# Nanobody substitutions against a Bifidobacterium GIY-YIG domain protein

A patch of leucines, threonines and tryptophan, edged by polar and charged groups, poses a problem of fit: a binder has to cover the greasy parts without stranding polar atoms away from water. Here the patch belongs to a GIY-YIG domain-containing protein from Bifidobacterium, and the binder is a nanobody. All structures and effects on binding come from computation, not experiment.

Target: MTISFPRIIFPLELFGHYRENDKASWKNTLSRQQGVYVITNTDNGKLYVGSATGRNGIYQRWQDYIRDGHGNDTGLIAIVKQHGLEYVQAHFRYTLLEHYDFTVPKDVVLARESYWKETLDTRKHGYNGN

Starting nanobody: QVQLQESGGGLVQAGGSLRLSCAASGRTSSIKVMGWFRQAPGKEREFVATVLVLINLIVYADFVKGRFTLSRDNAKNMVYLQMNSLKPEDTAVYYCGAALSYAAFVDPENYNYWGQGTQVTVSS

Computed backbone of the complex, before any changes:
Amino acid sequence: MTISFPRIIFPLELFGHYRENDKASWKNTLSRQQGVYVITNTDNGKLYVGSATGRNGIYQRWQDYIRDGHGNDTGLIAIVKQHGLEYVQAHFRYTLLEHYDFTVPKDVVLARESYWKETLDTRKHGYNGN
Amino acid sequence: QVQLQESGGGLVQAGGSLRLSCAASGRTSSIKVMGWFRQAPGKEREFVATVLVLINLIVYADFVKGRFTLSRDNAKNMVYLQMNSLKPEDTAVYYCGAALSYAAFVDPENYNYWGQGTQVTVSS
């Protein structure tokens, strides 16, 4: 079995407005995909790398972030507590880095998440903890 | 060592357009972030638009509101800022910056290299 890791970068501007204009084809595509993404805080430049491996895909994971500002991620919970939900909604942008259908094992997707945490230095300069 | 050279500044009427260019030379393969900042008299240097080079992620300051567009040539050694619908409050010296760390992104204090700056003056 050959595993391909296509790099897909969507324009930040498109995903920064996604929560306001749900497109049926975007919603369906992102609901059927696992993926690795980066959240950008445009106020201070800090990054958070995450992944979606749950059965409802990238779309549901990003809806969680839009709904409560943090998706239960410890580093993002602190930001919502400090600045409130409106701050996160105004400044957070979501960029898809990689996507996969559900035939790809979760461990592969999680390994790619770790790769991007290291590549973008989010442990040092972002919200991915220490 | 990286060298940055801006061009394209000038005097323009409100509502007009300018295109700034930044040429990077030297050890450009180590650059992680490039961007445009501006500094008006008596103010701190402020973020305008930046790009994370590896993933081509472009971020704009809130005041831009779709008026400016950052772009890069395929050579990846040129960064442009197309400025449309210019307002008098856009008057400033515009700087091209380059950084070797993602900590920099929108924070000018963490940028490693700067151009000389190019004056943009927007008259009403």

Numbering is sequential along each chain, not by an antibody scheme. Initially, CDR2 meets the target's strands and Trp116, while CDR3 reaches Leu120, His125 and the loop around Asn44. Every substitution is in the nanobody, and each mutant is compared with its parent, the best design so far.

## L54P

Leu54 in CDR2 rests against target Trp116 and makes a backbone hydrogen bond to target Arg7. With proline, computed binding drops sharply. No reliable complex emerges, perhaps because proline both shortens the side chain and constrains the loop.

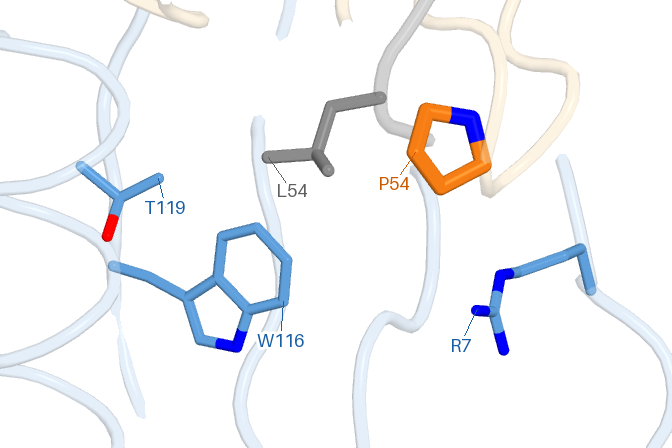
L54P is shown near target Arg7, Trp116 and Thr119 (blue), with the old side chain gray and the new one orange. Here and below, any dashes link polar atoms that lie close in one sampled model; the description keeps to bonds found in a majority of the models.

## L54A

Alanine replaces the same leucine beside target Trp116 and Arg7. This is expected to hurt. Ala54 only grazes Trp116, while Ile55 loses target Arg7 and Val106 loses target Asn44. A methyl group is probably too short to cover the indole.

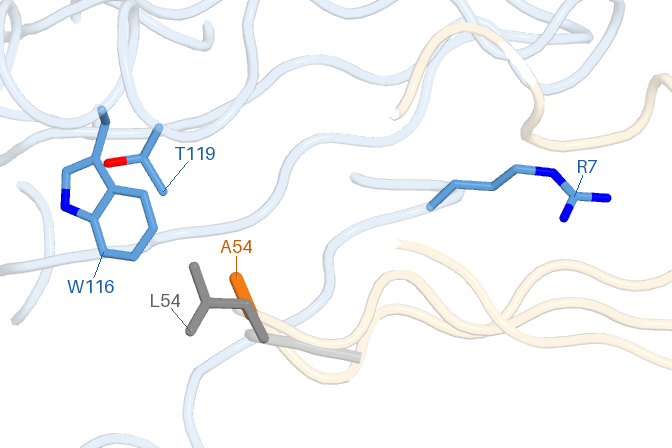
L54A is drawn with target Arg7, Trp116 and Thr119.

## N112D

Asn112 in CDR3 has no stable contact with the target. Aspartate is predicted to be beneficial and is carried forward. It makes no stable contact either, so the interface does not explain the gain. The hydrogen bond from Leu54 to target Arg7 disappears, suggesting it is dispensable.

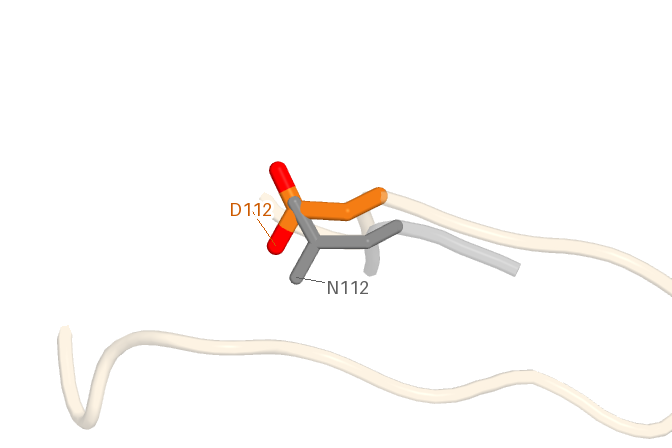
N112D has no target residue close enough to draw.

## L57M

Leu57 in CDR2 lies against Thr95 on a target strand. Predicted affinity is much lower with methionine, and the mutant cannot be placed with confidence. A compact, branched side chain may suit this surface better than a longer, flexible one.

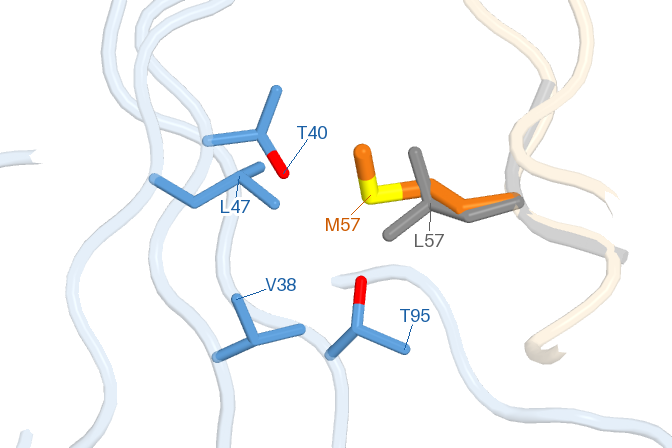
L57M is overlaid on the parent's pose beside target Val38, Thr40, Leu47 and Thr95.

## I55L

Ile55 in CDR2 spans target Leu97 and Trp116. Computed binding goes down with its isomer leucine. Leu55 keeps Leu97 but trades Trp116 for target Leu120, so moving the branch point apparently directs the side chain away from the indole.

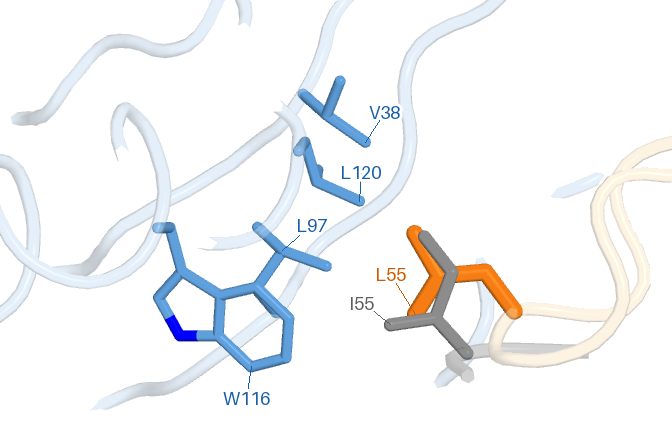
I55L appears among target Val38, Leu97, Trp116 and Leu120.

## Y102S/A104R

In CDR3, Tyr102 covers target Leu120 and Ala104 brushes target Asn44. The pair of substitutions is predicted to be deleterious. Ser102 hydrogen-bonds to the Leu120 backbone and Arg104 to target His125. These bonds may not repay the lost aromatic packing, though neither substitution is tested alone.

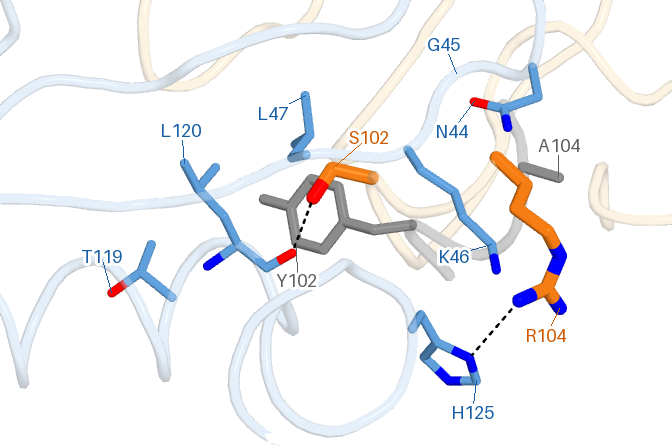
Y102S/A104R is shown with target residues including Asn44, Leu120 and His125.

## A103F

Ala103 in CDR3 sits against target His125. Phenylalanine is expected to hurt badly. No dependable binding mode is found, plausibly because a ring fits poorly where a methyl group already reaches the target.

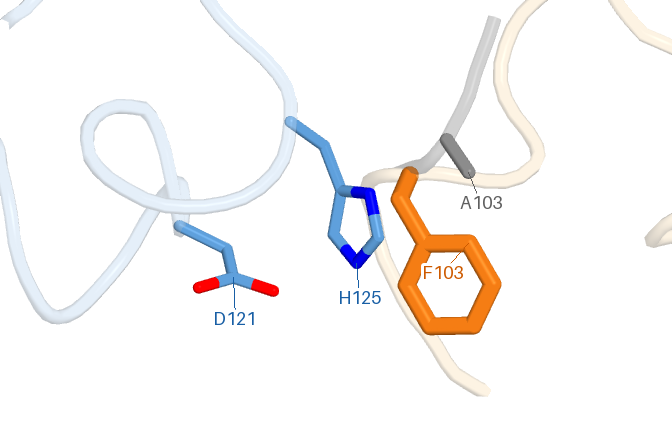
A103F is drawn beside target Asp121 and His125.

## V53L

Val53 lies between contacting CDR2 residues but does not itself hold on to the target. Leucine raises predicted affinity and joins the parent. Leu53 also lacks a lasting target contact, so the cause is unclear, though it may support the loop's shape.

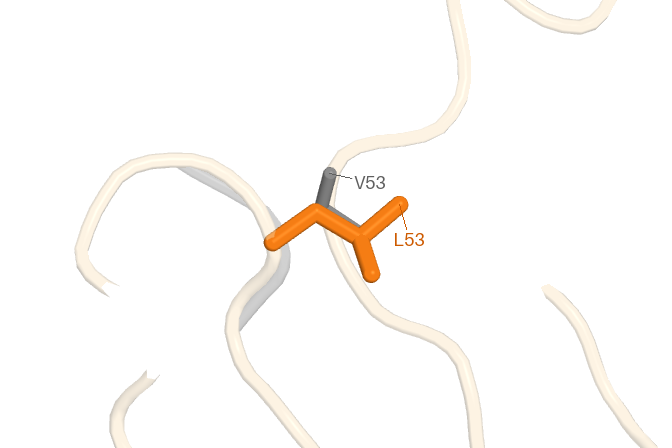
V53L is shown with no target residue in drawing range.

## A103H/F105N

Ala103 meets target His125, and Phe105, also in CDR3, lies over target Thr40 and Gly45. Computed binding falls steeply, and the complex becomes uncertain. Histidine may crowd position 103, while asparagine gives up a broad nonpolar face; their effects cannot be separated.

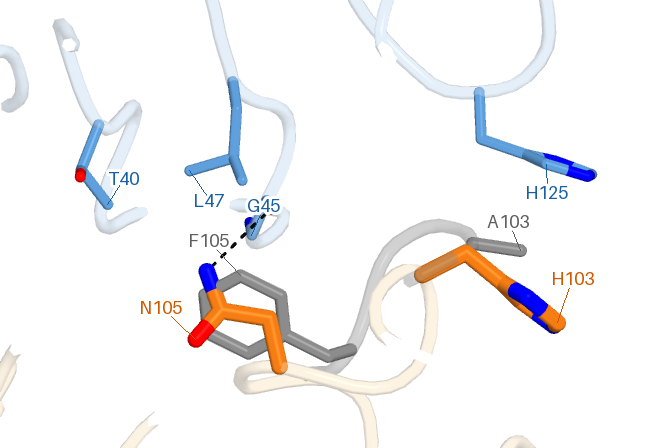
A103H/F105N appears with target Thr40, Gly45, Leu47 and His125.

## I58V/Y102L

Ile58 in CDR2 skims target Glu13, while Tyr102 contacts target Leu120. Together these substitutions are predicted to be strongly deleterious. Val58 gains a backbone hydrogen bond to target Arg93, and Leu102 still meets Leu120. However, Leu52 shifts from target Leu47 to Leu120, and Leu54 loses target Trp116. This disturbed CDR2 packing may be the cost, whichever substitution causes it.

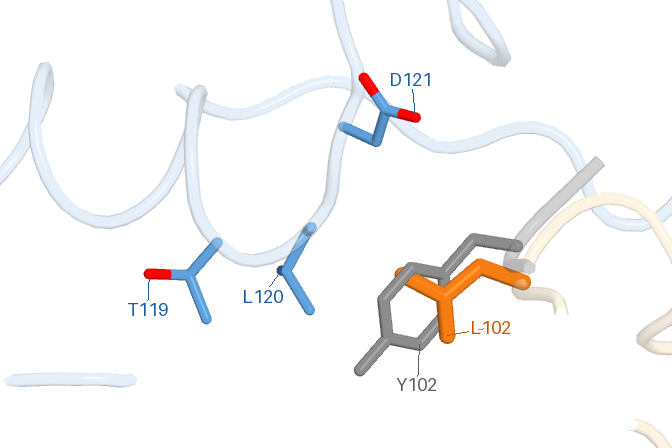
Y102L is drawn with target Thr119, Leu120 and Asp121.

## L52E

Leu52 in CDR2 nestles against target Leu47. Glutamate makes predicted affinity far lower. The mutant has no trustworthy pose, consistent with the expense of burying a carboxylate against hydrocarbon.

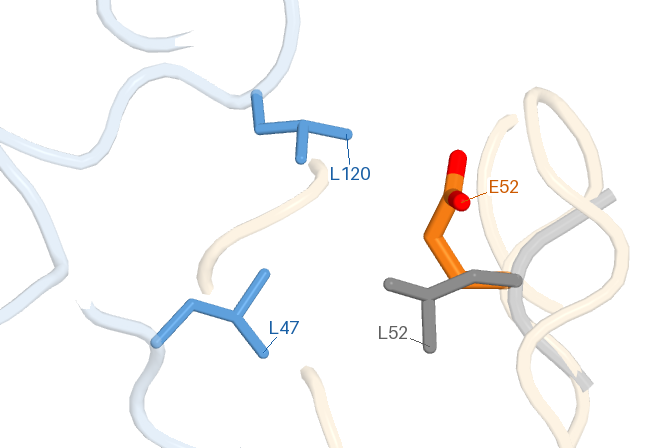
L52E is superimposed on the parent's pose near target Leu47 and Leu120.

## L54M

Methionine takes the place of Leu54 against target Trp116. It is predicted to be neutral, and the parent keeps leucine. Met54 retains Trp116 and adds target Thr119. Unlike alanine or proline, it seems to have the reach this position needs.

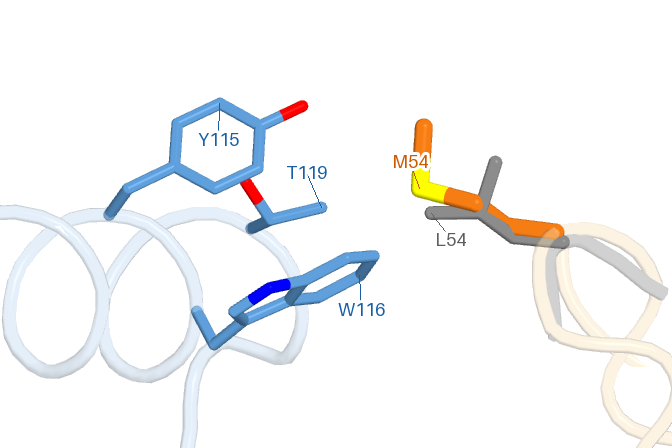
L54M is shown beside target Tyr115, Trp116 and Thr119.

## S101D/A104P

In CDR3, Ser101 lightly touches target His125, and Ala104 skirts target Asn44, Gly45 and Lys46. The combination is expected to help, and both substitutions are kept. Asp101 remains marginal to His125, Pro104 settles against Lys46, and Val106 gains a backbone-to-backbone hydrogen bond with Asn44. Proline may stiffen the loop in a useful shape, but the credit belongs to the pair.

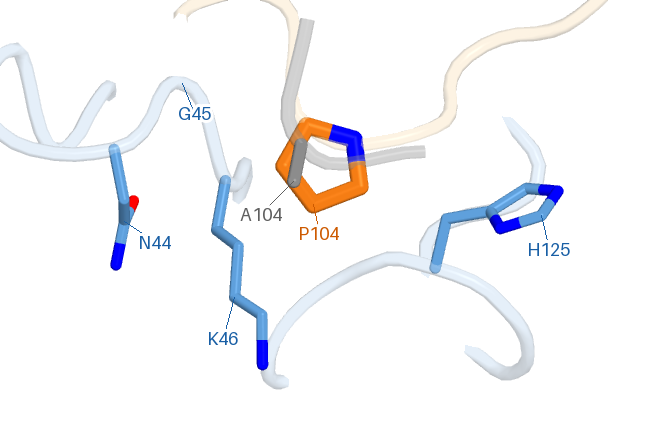
A104P is drawn with target Asn44, Gly45, Lys46 and His125.

## Y102F/A103Y

Tyr102 and Ala103 contact target Leu120 and His125, respectively. Computed binding goes down a long way in this mutant. Both new rings keep those partners, but Leu52, Pro104 and Phe105 lose target Leu47, Lys46 and Thr40, respectively. Bulk at 103 may pry the binder away, in keeping with the other rings tried there, although the missing hydroxyl at 102 could contribute.

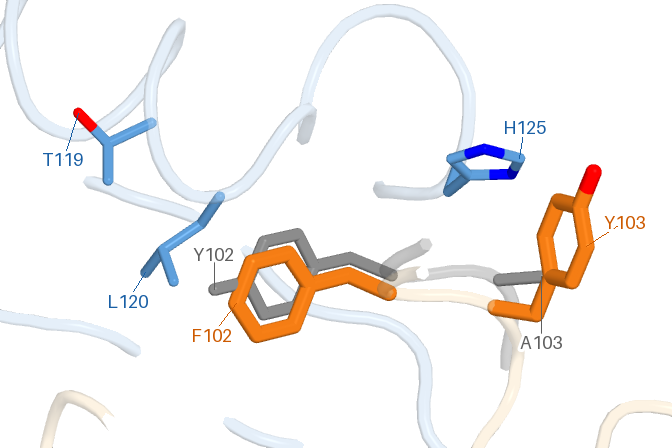
Y102F/A103Y appears beside target Thr119, Leu120 and His125.

## L54I/F105R

Leu54 leans on target Trp116, and Phe105 on target Thr40 and Gly45. Predicted affinity is lower for this pair. Both replacements make only glancing contacts, Leu52 loses target Leu47, and Val106 loses its hydrogen bond to target Asn44. Isoleucine's shape, arginine's charge or both may loosen the fit.

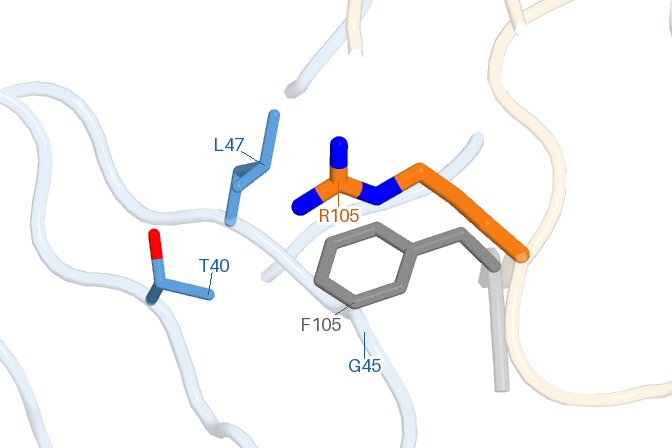
F105R is shown with target Thr40, Gly45 and Leu47.

## I55T

Threonine replaces Ile55 between target Leu97 and Trp116. The change is expected to hurt severely. Thr55 keeps both contacts, and Asp101 even gains packing and a hydrogen bond with target His125. Threonine branches like isoleucine but is smaller and polar, so it probably leaves a hydroxyl poorly satisfied in greasy surroundings.

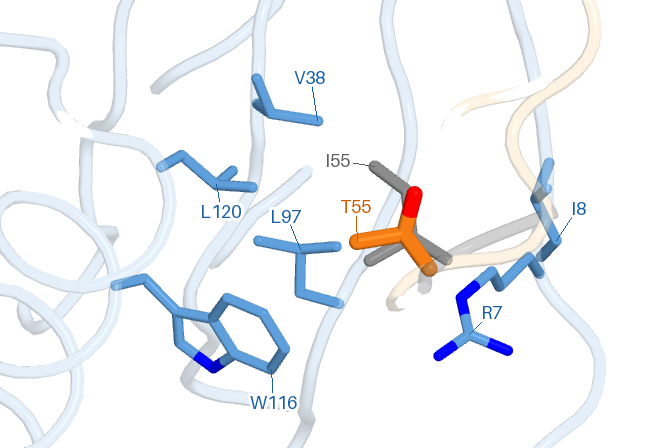
I55T is drawn among target residues including Val38, Leu97, Trp116 and Leu120.

## N110S

Asn110 in CDR3 makes no persistent target contact. With serine, computed binding is essentially unchanged, and the parent stands. Ser110 likewise stays off the target. Asp101 packs against and hydrogen-bonds to target His125, and Tyr102 reaches target Asp121, without evident benefit.

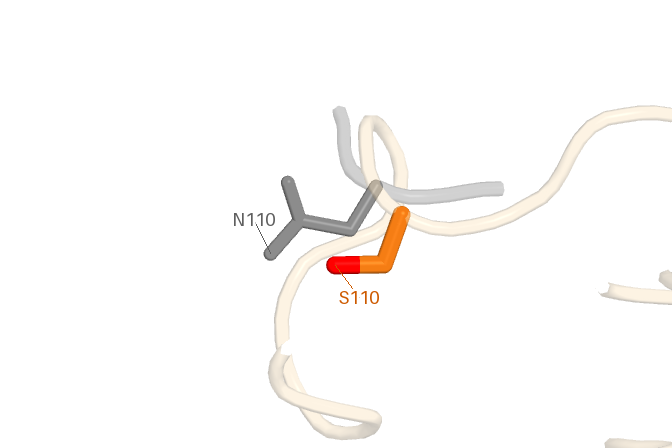
N110S has no target residue near enough to show.

## The resulting design

The best design carries V53L/S101D/A104P/N112D. Its predicted affinity is far higher than the starting nanobody's, and its interface is modelled with confidence.

Sequence: QVQLQESGGGLVQAGGSLRLSCAASGRTSSIKVMGWFRQAPGKEREFVATVLLLINLIVYADFVKGRFTLSRDNAKNMVYLQMNSLKPEDTAVYYCGAALDYAPFVDPENYDYWGQGTQVTVSS

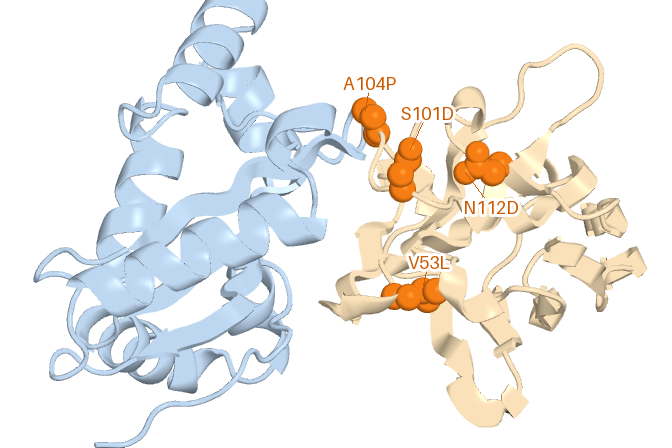
The final complex shows the target in pale blue, the nanobody in pale orange and the substituted side chains as orange spheres.

## What this target wants

The predictions favor closely fitted nonpolar side chains in CDR2: Leu52 against target Leu47, leucine or methionine at 54 against target Trp116, and Ile55 across target Leu97 and Trp116. Leucine is also preferred to methionine at 57, although its contact with target Thr95 is not evident in the final model.

In CDR3, they favor a small residue at 103 against target His125. The best design keeps Tyr102 over target Leu120 and Phe105 over target Thr40 and Gly45, though these are only ever changed in pairs. Asp101 with Pro104 is favored, accompanied by a backbone bond from Val106 to target Asn44. Leu53 and Asp112 are expected to help without steady target contact. Framework Lys65 lies near target Arg93, a possible repulsion that remains untested.

The models argue against charge at 52, proline or alanine at 54, polarity or altered branching at 55, and rings at 103. Extra hydrogen bonds do not appear to make up for poorer nonpolar packing.